# Mutations in a nanobody designed against a RelE/ParE family toxin

The nanobody covered a surface of strands and loops on its target, a bacterial RelE/ParE family toxin from a type II toxin-antitoxin system. This surface comprised a cluster of lysine and arginine side chains, a neighbouring hydrophobic patch and a tyrosine-bearing C-terminal tail. All structures and effects on binding were computed, and none was measured.

Target sequence: MNHHILFTPQALEDLAQLDTPVAKRIIEKIQWLAEHLDQIQPETLTGAFANLYKLRVGHWRILYTIDAAQSQLTIHVIAHRRNVYKT

Starting nanobody: QVQLVESGGGLVQPGGSLRLSCAASGITINDLSVGWYRQAPGKQRELVARSDDDDDAEYADSVKGRFTISRDNDKSTVYLQMNSLKPEDTAVYYCNIQWYNAAAGRREQSWGQGTQVTVSS

Residues are numbered sequentially along each chain, without an antibody numbering scheme. Each trial introduced mutations into the template, the best binder design up to that point, and was compared with it.

## 1. Binder positions 31, 56 and 102

With D to S at position 31, D to N at 56 and A to R at 102, predicted binding strength shrank sharply. No reliable complex emerged. In CDR1, binder D31 had formed salt bridges with target K54 and R56, while binder D56 and A102 had been marginal. All of the mutations made the binder more positive, which may have suited this basic surface poorly.

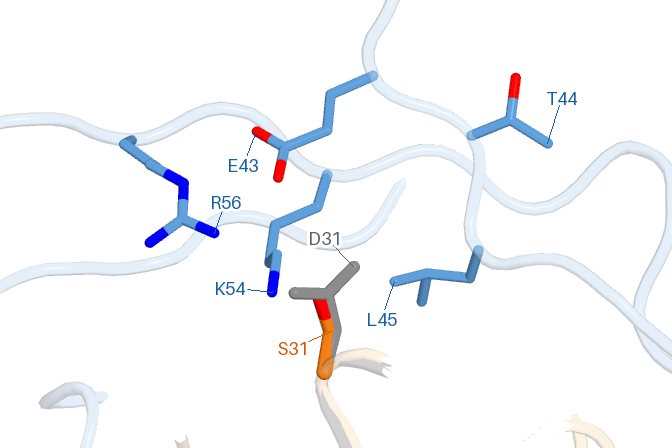
D to S at position 31, laid onto the template's pose near target L45, K54 and R56, with the old side chain gray, the new one orange and target residues blue. Each close-up shows one of several predicted models, with close polar atoms joined by dashes; the text follows the consensus of the predictions, so the two can differ.

## 2. Binder positions 50 and 100

The variant with R to N at position 50 and Y to H at 100 had greatly decreased predicted affinity. Its placement was uncertain. Binder R50 had made no stable contact, but Y100 in CDR3 had rested against target L52, L63, H76, V77 and Y85 and hydrogen-bonded to H76. The smaller, more polar histidine probably filled this patch less well.

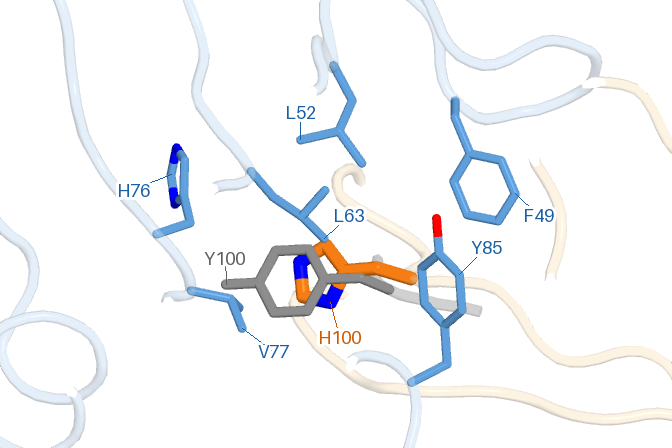
Y to H at position 100, with target L52, L63, H76 and V77.

## 3. Binder positions 26 and 107

Once G to L at position 26 and R to L at 107 were introduced, expected affinity was much lower. No binding mode was well defined. Binder G26 had only grazed target A48. In CDR3, R107 had lain along the target's tail, hydrogen-bonding to the backbone of V84 and K86. A leucine side chain cannot donate such bonds, a plausible contributor to the loss.

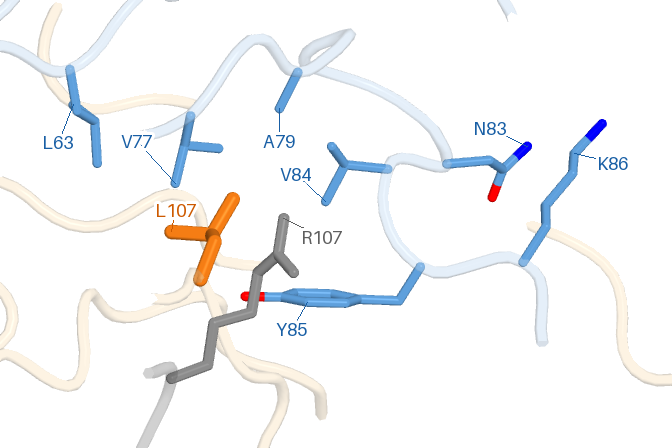
R to L at position 107, with target V84, Y85 and K86.

## 4. Binder positions 58, 98 and 100

Carrying E to D at position 58, Q to V at 98 and Y to L at 100, the nanobody was predicted to bind far less tightly. It could not be placed with confidence. The mutations shortened binder E58, which had paired with target R82, replaced Q98 against target Y85, and removed the ring and hydroxyl of binder Y100. Their effects could not be separated.

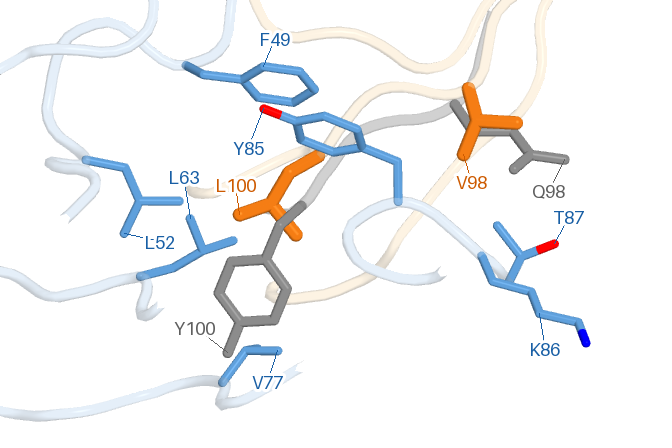
Y to L at position 100 and Q to V at 98, with target L52, L63, V77 and Y85.

## 5. Binder positions 27, 32 and 98

The variant with I to K at position 27, L to G at 32 and Q to K at 98 was a better predicted binder. It became the template. Binder K98 lay against target Y85 as the glutamine had, while G32 kept only a trace of the leucine's contact there. Binder positions 27 and 99 both lost their packing on target F49. These contacts did not explain the gain, but suggested that F49 was dispensable.

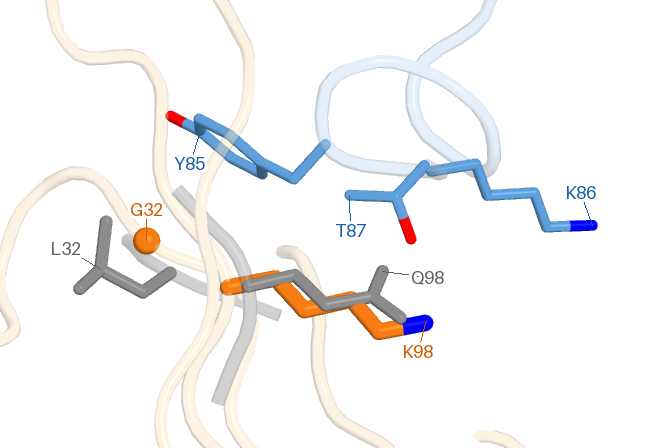
Q to K at position 98 and L to G at 32, with target Y85, K86 and T87.

## 6. Binder positions 100 and 109

For Y to L at position 100 with Q to T at 109, modelled binding strength fell steeply. No dependable pose was found. Binder Q109 had scarcely reached target T87, so the tyrosine was the likelier cause. Although hydrophobic, leucine offers neither a broad ring nor a side-chain hydrogen bond to target H76.

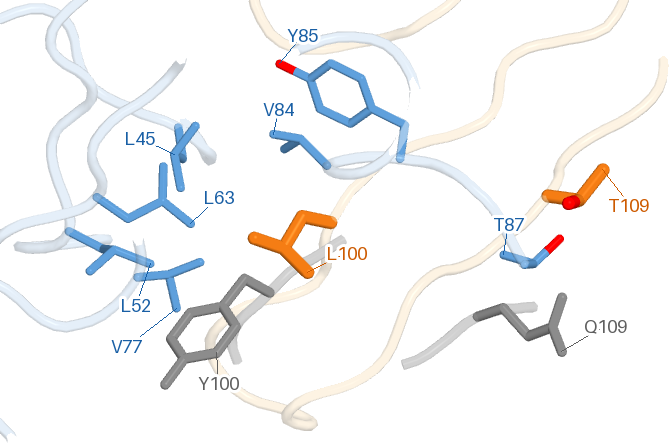
Y to L at position 100 and Q to T at 109, with target L52, L63, V77 and T87.

## 7. Binder positions 100 and 101

Combining Y to D at position 100 with N to S at 101 greatly decreased computed affinity. The complex was poorly defined. Binder N101 had made no lasting contact. At position 100, a short, charged side chain would face target L52, L63 and V77, where shedding its water would probably be costly.

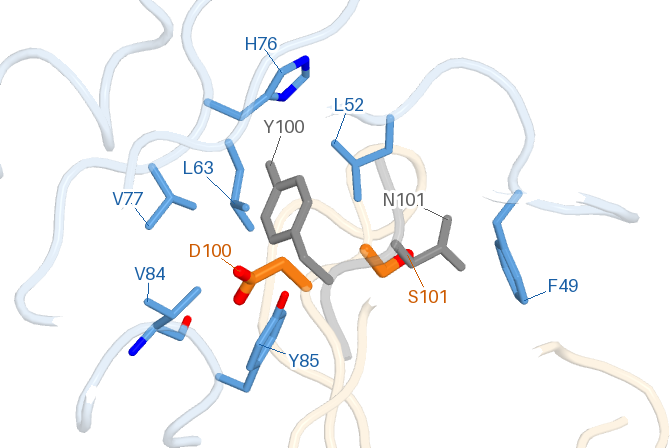
Y to D at position 100 and N to S at 101, laid onto the template's pose near target L52, L63, H76 and V77.

## 8. Binder positions 52 and 107

With D to Y at position 52 and R to Q at 107, predicted affinity was essentially unchanged. The template was retained. Binder Q107 still lay along the tail and hydrogen-bonded to the backbone of target V84, though not K86. Binder Y52 packed against target R82, which the aspartate had only brushed. Elsewhere, binder E58 lost its salt bridge to R82, while T28, D54 and A57 gained polar contacts. Gains and losses may have cancelled.

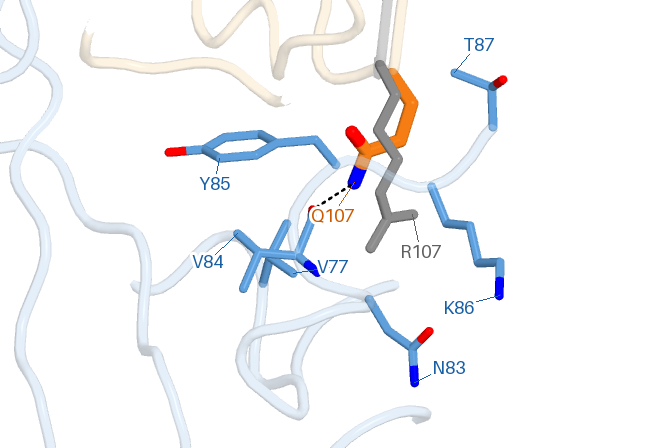
R to Q at position 107, with target V84, Y85, K86 and T87.

## 9. Binder positions 54 and 56

The variant carrying D to E at position 54 and D to I at 56 was predicted to bind more tightly. Both CDR2 mutations were carried forward. In the template, binder D54 had lacked a stable partner, whereas the longer E54 formed salt bridges with target K54, R56 and R61. Binder I56 gave up the aspartate's bridges to target R81 and R82. Binder D53 traded its bridge to target R61 for packing and a hydrogen bond with Y85, and binder E58 let go of target R82. The benefit may have come from rearranging the loop's acidic groups.

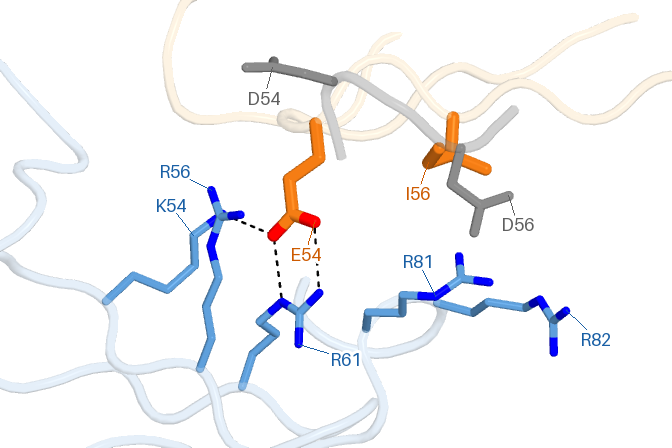
D to E at position 54 and D to I at 56, with target K54, R56, R61, R81 and R82.

## 10. Binder positions 32 and 107

With G to P at position 32 and R to Y at 107, the nanobody was a far worse predicted binder. Its pose shifted. Binder Y107 kept the hydrogen bond to target V84 but lost K86, and P32 made no stable contact. Binder D53 left target Y85, and binder E54 left target K54. Since glutamine had been tolerated without the K86 bond, the tyrosine's bulk or the proline's rigidity seemed likelier causes.

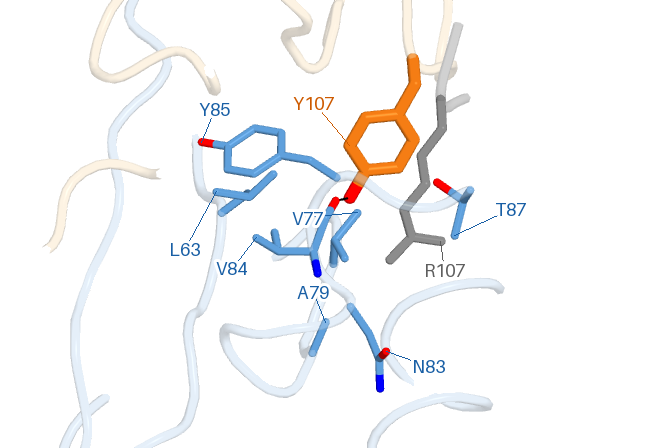
R to Y at position 107, with target V84, Y85 and T87.

## 11. Binder positions 31, 32 and 98

For D to Y at position 31, G to I at 32 and K to M at 98, expected binding strength shrank greatly. The binder moved on the target. Binder Y31 kept contact with target L45 but lost the aspartate's hydrogen bonds to T46 and Y85. Binder I32 found no partner, while M98 still packed against target Y85. Larger side chains in CDR1 may have displaced that loop.

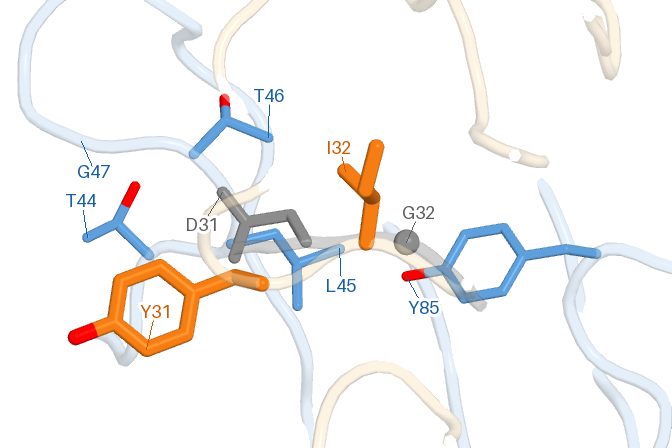
D to Y at position 31 and G to I at 32, with target L45, T46 and Y85.

## 12. Binder positions 31, 33 and 100

The variant with D to I at position 31, S to L at 33 and Y to S at 100 had much lower predicted affinity. No credible pose remained. The mutations removed the carboxylate beside target T46, enlarged a small residue against target Y85, and left little to cover the hydrophobic patch. Any of these could have contributed.

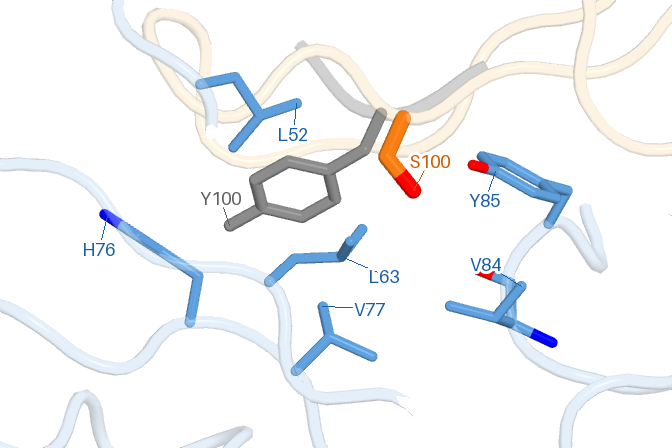
Y to S at position 100, with target L52, L63, H76 and V77.

## 13. Binder positions 33, 56 and 108

Once S to K at position 33, I to G at 56 and E to D at 108 were in the sequence, modelled affinity was lower. Binder K33 only skimmed target R82 and Y85, and positions 56 and 108 lost already faint contacts. Binder D31 and D53 both lost their hydrogen bonds to target Y85, and D53 approached the like-charged target E43. A new bridge from binder D55 to target R81 apparently did not offset the looser hold on Y85.

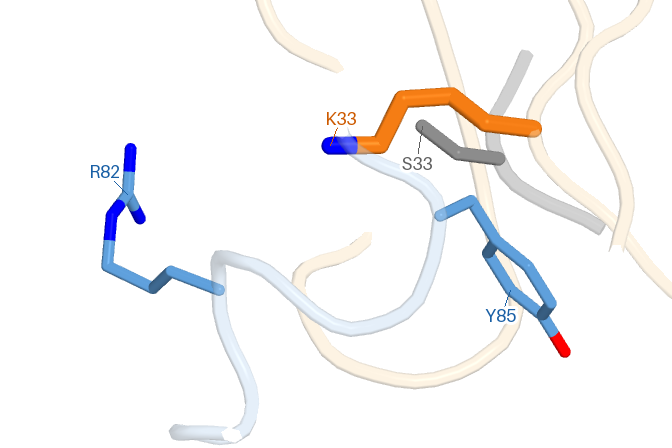
S to K at position 33, with target R82 and Y85.

## 14. Binder positions 52, 102 and 107

With D to G at position 52, A to Y at 102 and R to K at 107, the nanobody was expected to bind far less tightly. Its position was unresolved. Binder D52 had been peripheral. Tyrosine may have been too large where binder A102 had skirted target L52, T65 and H76. Lysine kept the charge at 107 but lacked the planar group that had bonded to the target's tail.

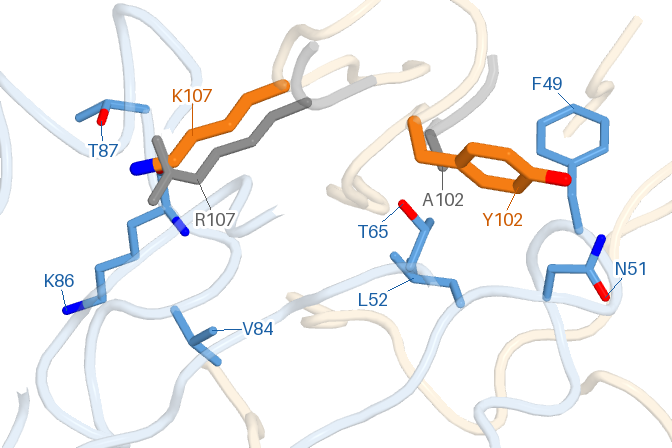
R to K at position 107 and A to Y at 102, with target L52, T65, V84 and K86.

## 15. Binder positions 99 and 104

The variant with W to F at position 99 and A to S at 104 was a worse predicted binder. Either ring at binder position 99 made only slight contact with target Y85, and position 104 made none consistently. The contacts did not account for the decline, although the tryptophan may have supported the shape of CDR3.

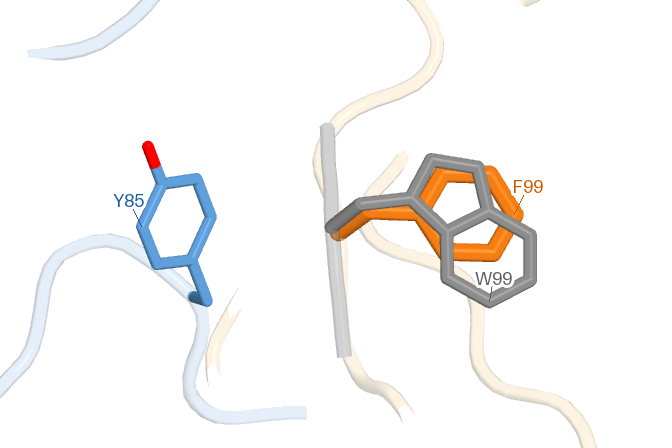
W to F at position 99, with target Y85.

## 16. Binder positions 54 and 57

For E to D at position 54 with A to T at 57, predicted binding strength grew. This variant became the template. The restored binder D54 kept salt bridges to target R56 and R61, exchanged target K54 for R81, and added a backbone hydrogen bond to R81. Binder T57, like the alanine, had no stable partner. Binder R50 and I56 engaged target R82, and binder D31 gained a hydrogen bond to target T46, although D31 and Y100 lost contacts with target Y85. The best length for the acid at binder position 54 thus seemed to depend on its neighbours.

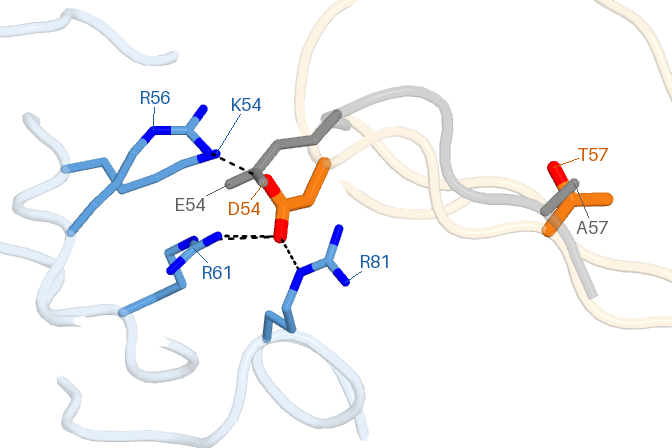
E to D at position 54 and A to T at 57, with target K54, R56, R61 and R81.

## 17. Binder positions 54 and 105

The variant with D to F at position 54 and G to Q at 105 roughly matched the template in predicted affinity. It was not adopted. Binder F54 replaced the salt bridges with packing against target K54, R61, L63, V84 and Y85. Binder Q105 reached target T8, where glycine had made no contact. Binder D52 and D53 gained contacts, I56 left target R82, and binder R50 no longer lay near the like-charged target K86. Together these changes may have compensated for the lost ion pairs.

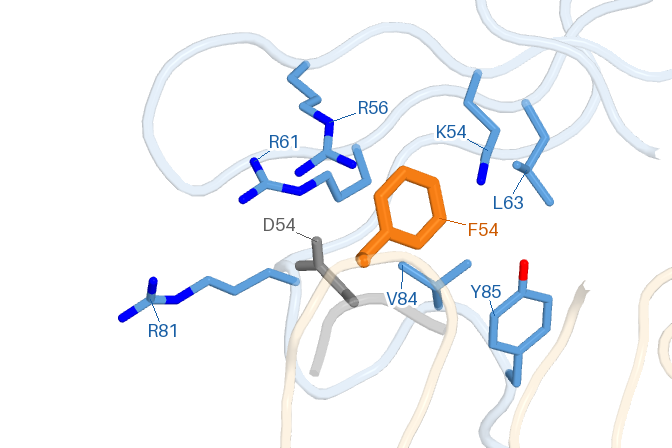
D to F at position 54, with target K54, R61, L63, V84 and Y85.

## The final design and what the target favors

The best design came from trial 16. It had a confidently modelled interface and was predicted to bind far better than the starting nanobody. Its net mutations were I to K at position 27, L to G at 32, D to I at 56, A to T at 57 and Q to K at 98.

Final sequence: QVQLVESGGGLVQPGGSLRLSCAASGKTINDGSVGWYRQAPGKQRELVARSDDDDITEYADSVKGRFTISRDNDKSTVYLQMNSLKPEDTAVYYCNIKWYNAAAGRREQSWGQGTQVTVSS

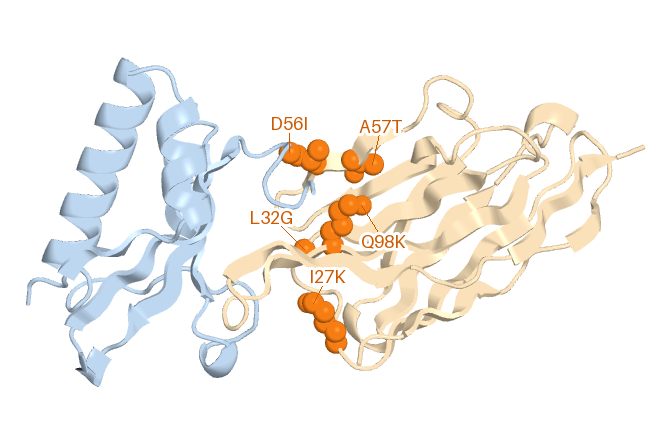
The whole final complex, with the target pale blue, the binder pale orange and side chains that differ from the start as orange spheres.

The predictions favored tyrosine at binder position 100, covering target L52, L63 and V77 and hydrogen-bonding to H76. They also favored aspartate at binder position 31, beside target L45 and T46. Every variant replacing either residue fared far worse, although each carried other mutations too.

Along the target's tail, the favored arrangement placed binder S33, D53 and K98 against target Y85, and arginine at binder position 107 against the backbone of target V84 and K86. Glutamine was tolerated at 107 in one combination, whereas variants with leucine, tyrosine or lysine did poorly.

Opposite the basic cluster, the predictions favored an acidic CDR2, with binder D53 meeting target K54, binder D54 meeting target R56, R61 and R81, and binder E58 meeting target R82. Not every position needed a charge: the final design had isoleucine at 56, and a variant with phenylalanine at 54 held level.

With the caveat that no mutation was tested alone, the predictions argued against replacing binder Y100, D31 or W99, against proline or isoleucine at 32, and against large side chains at 33 or 102.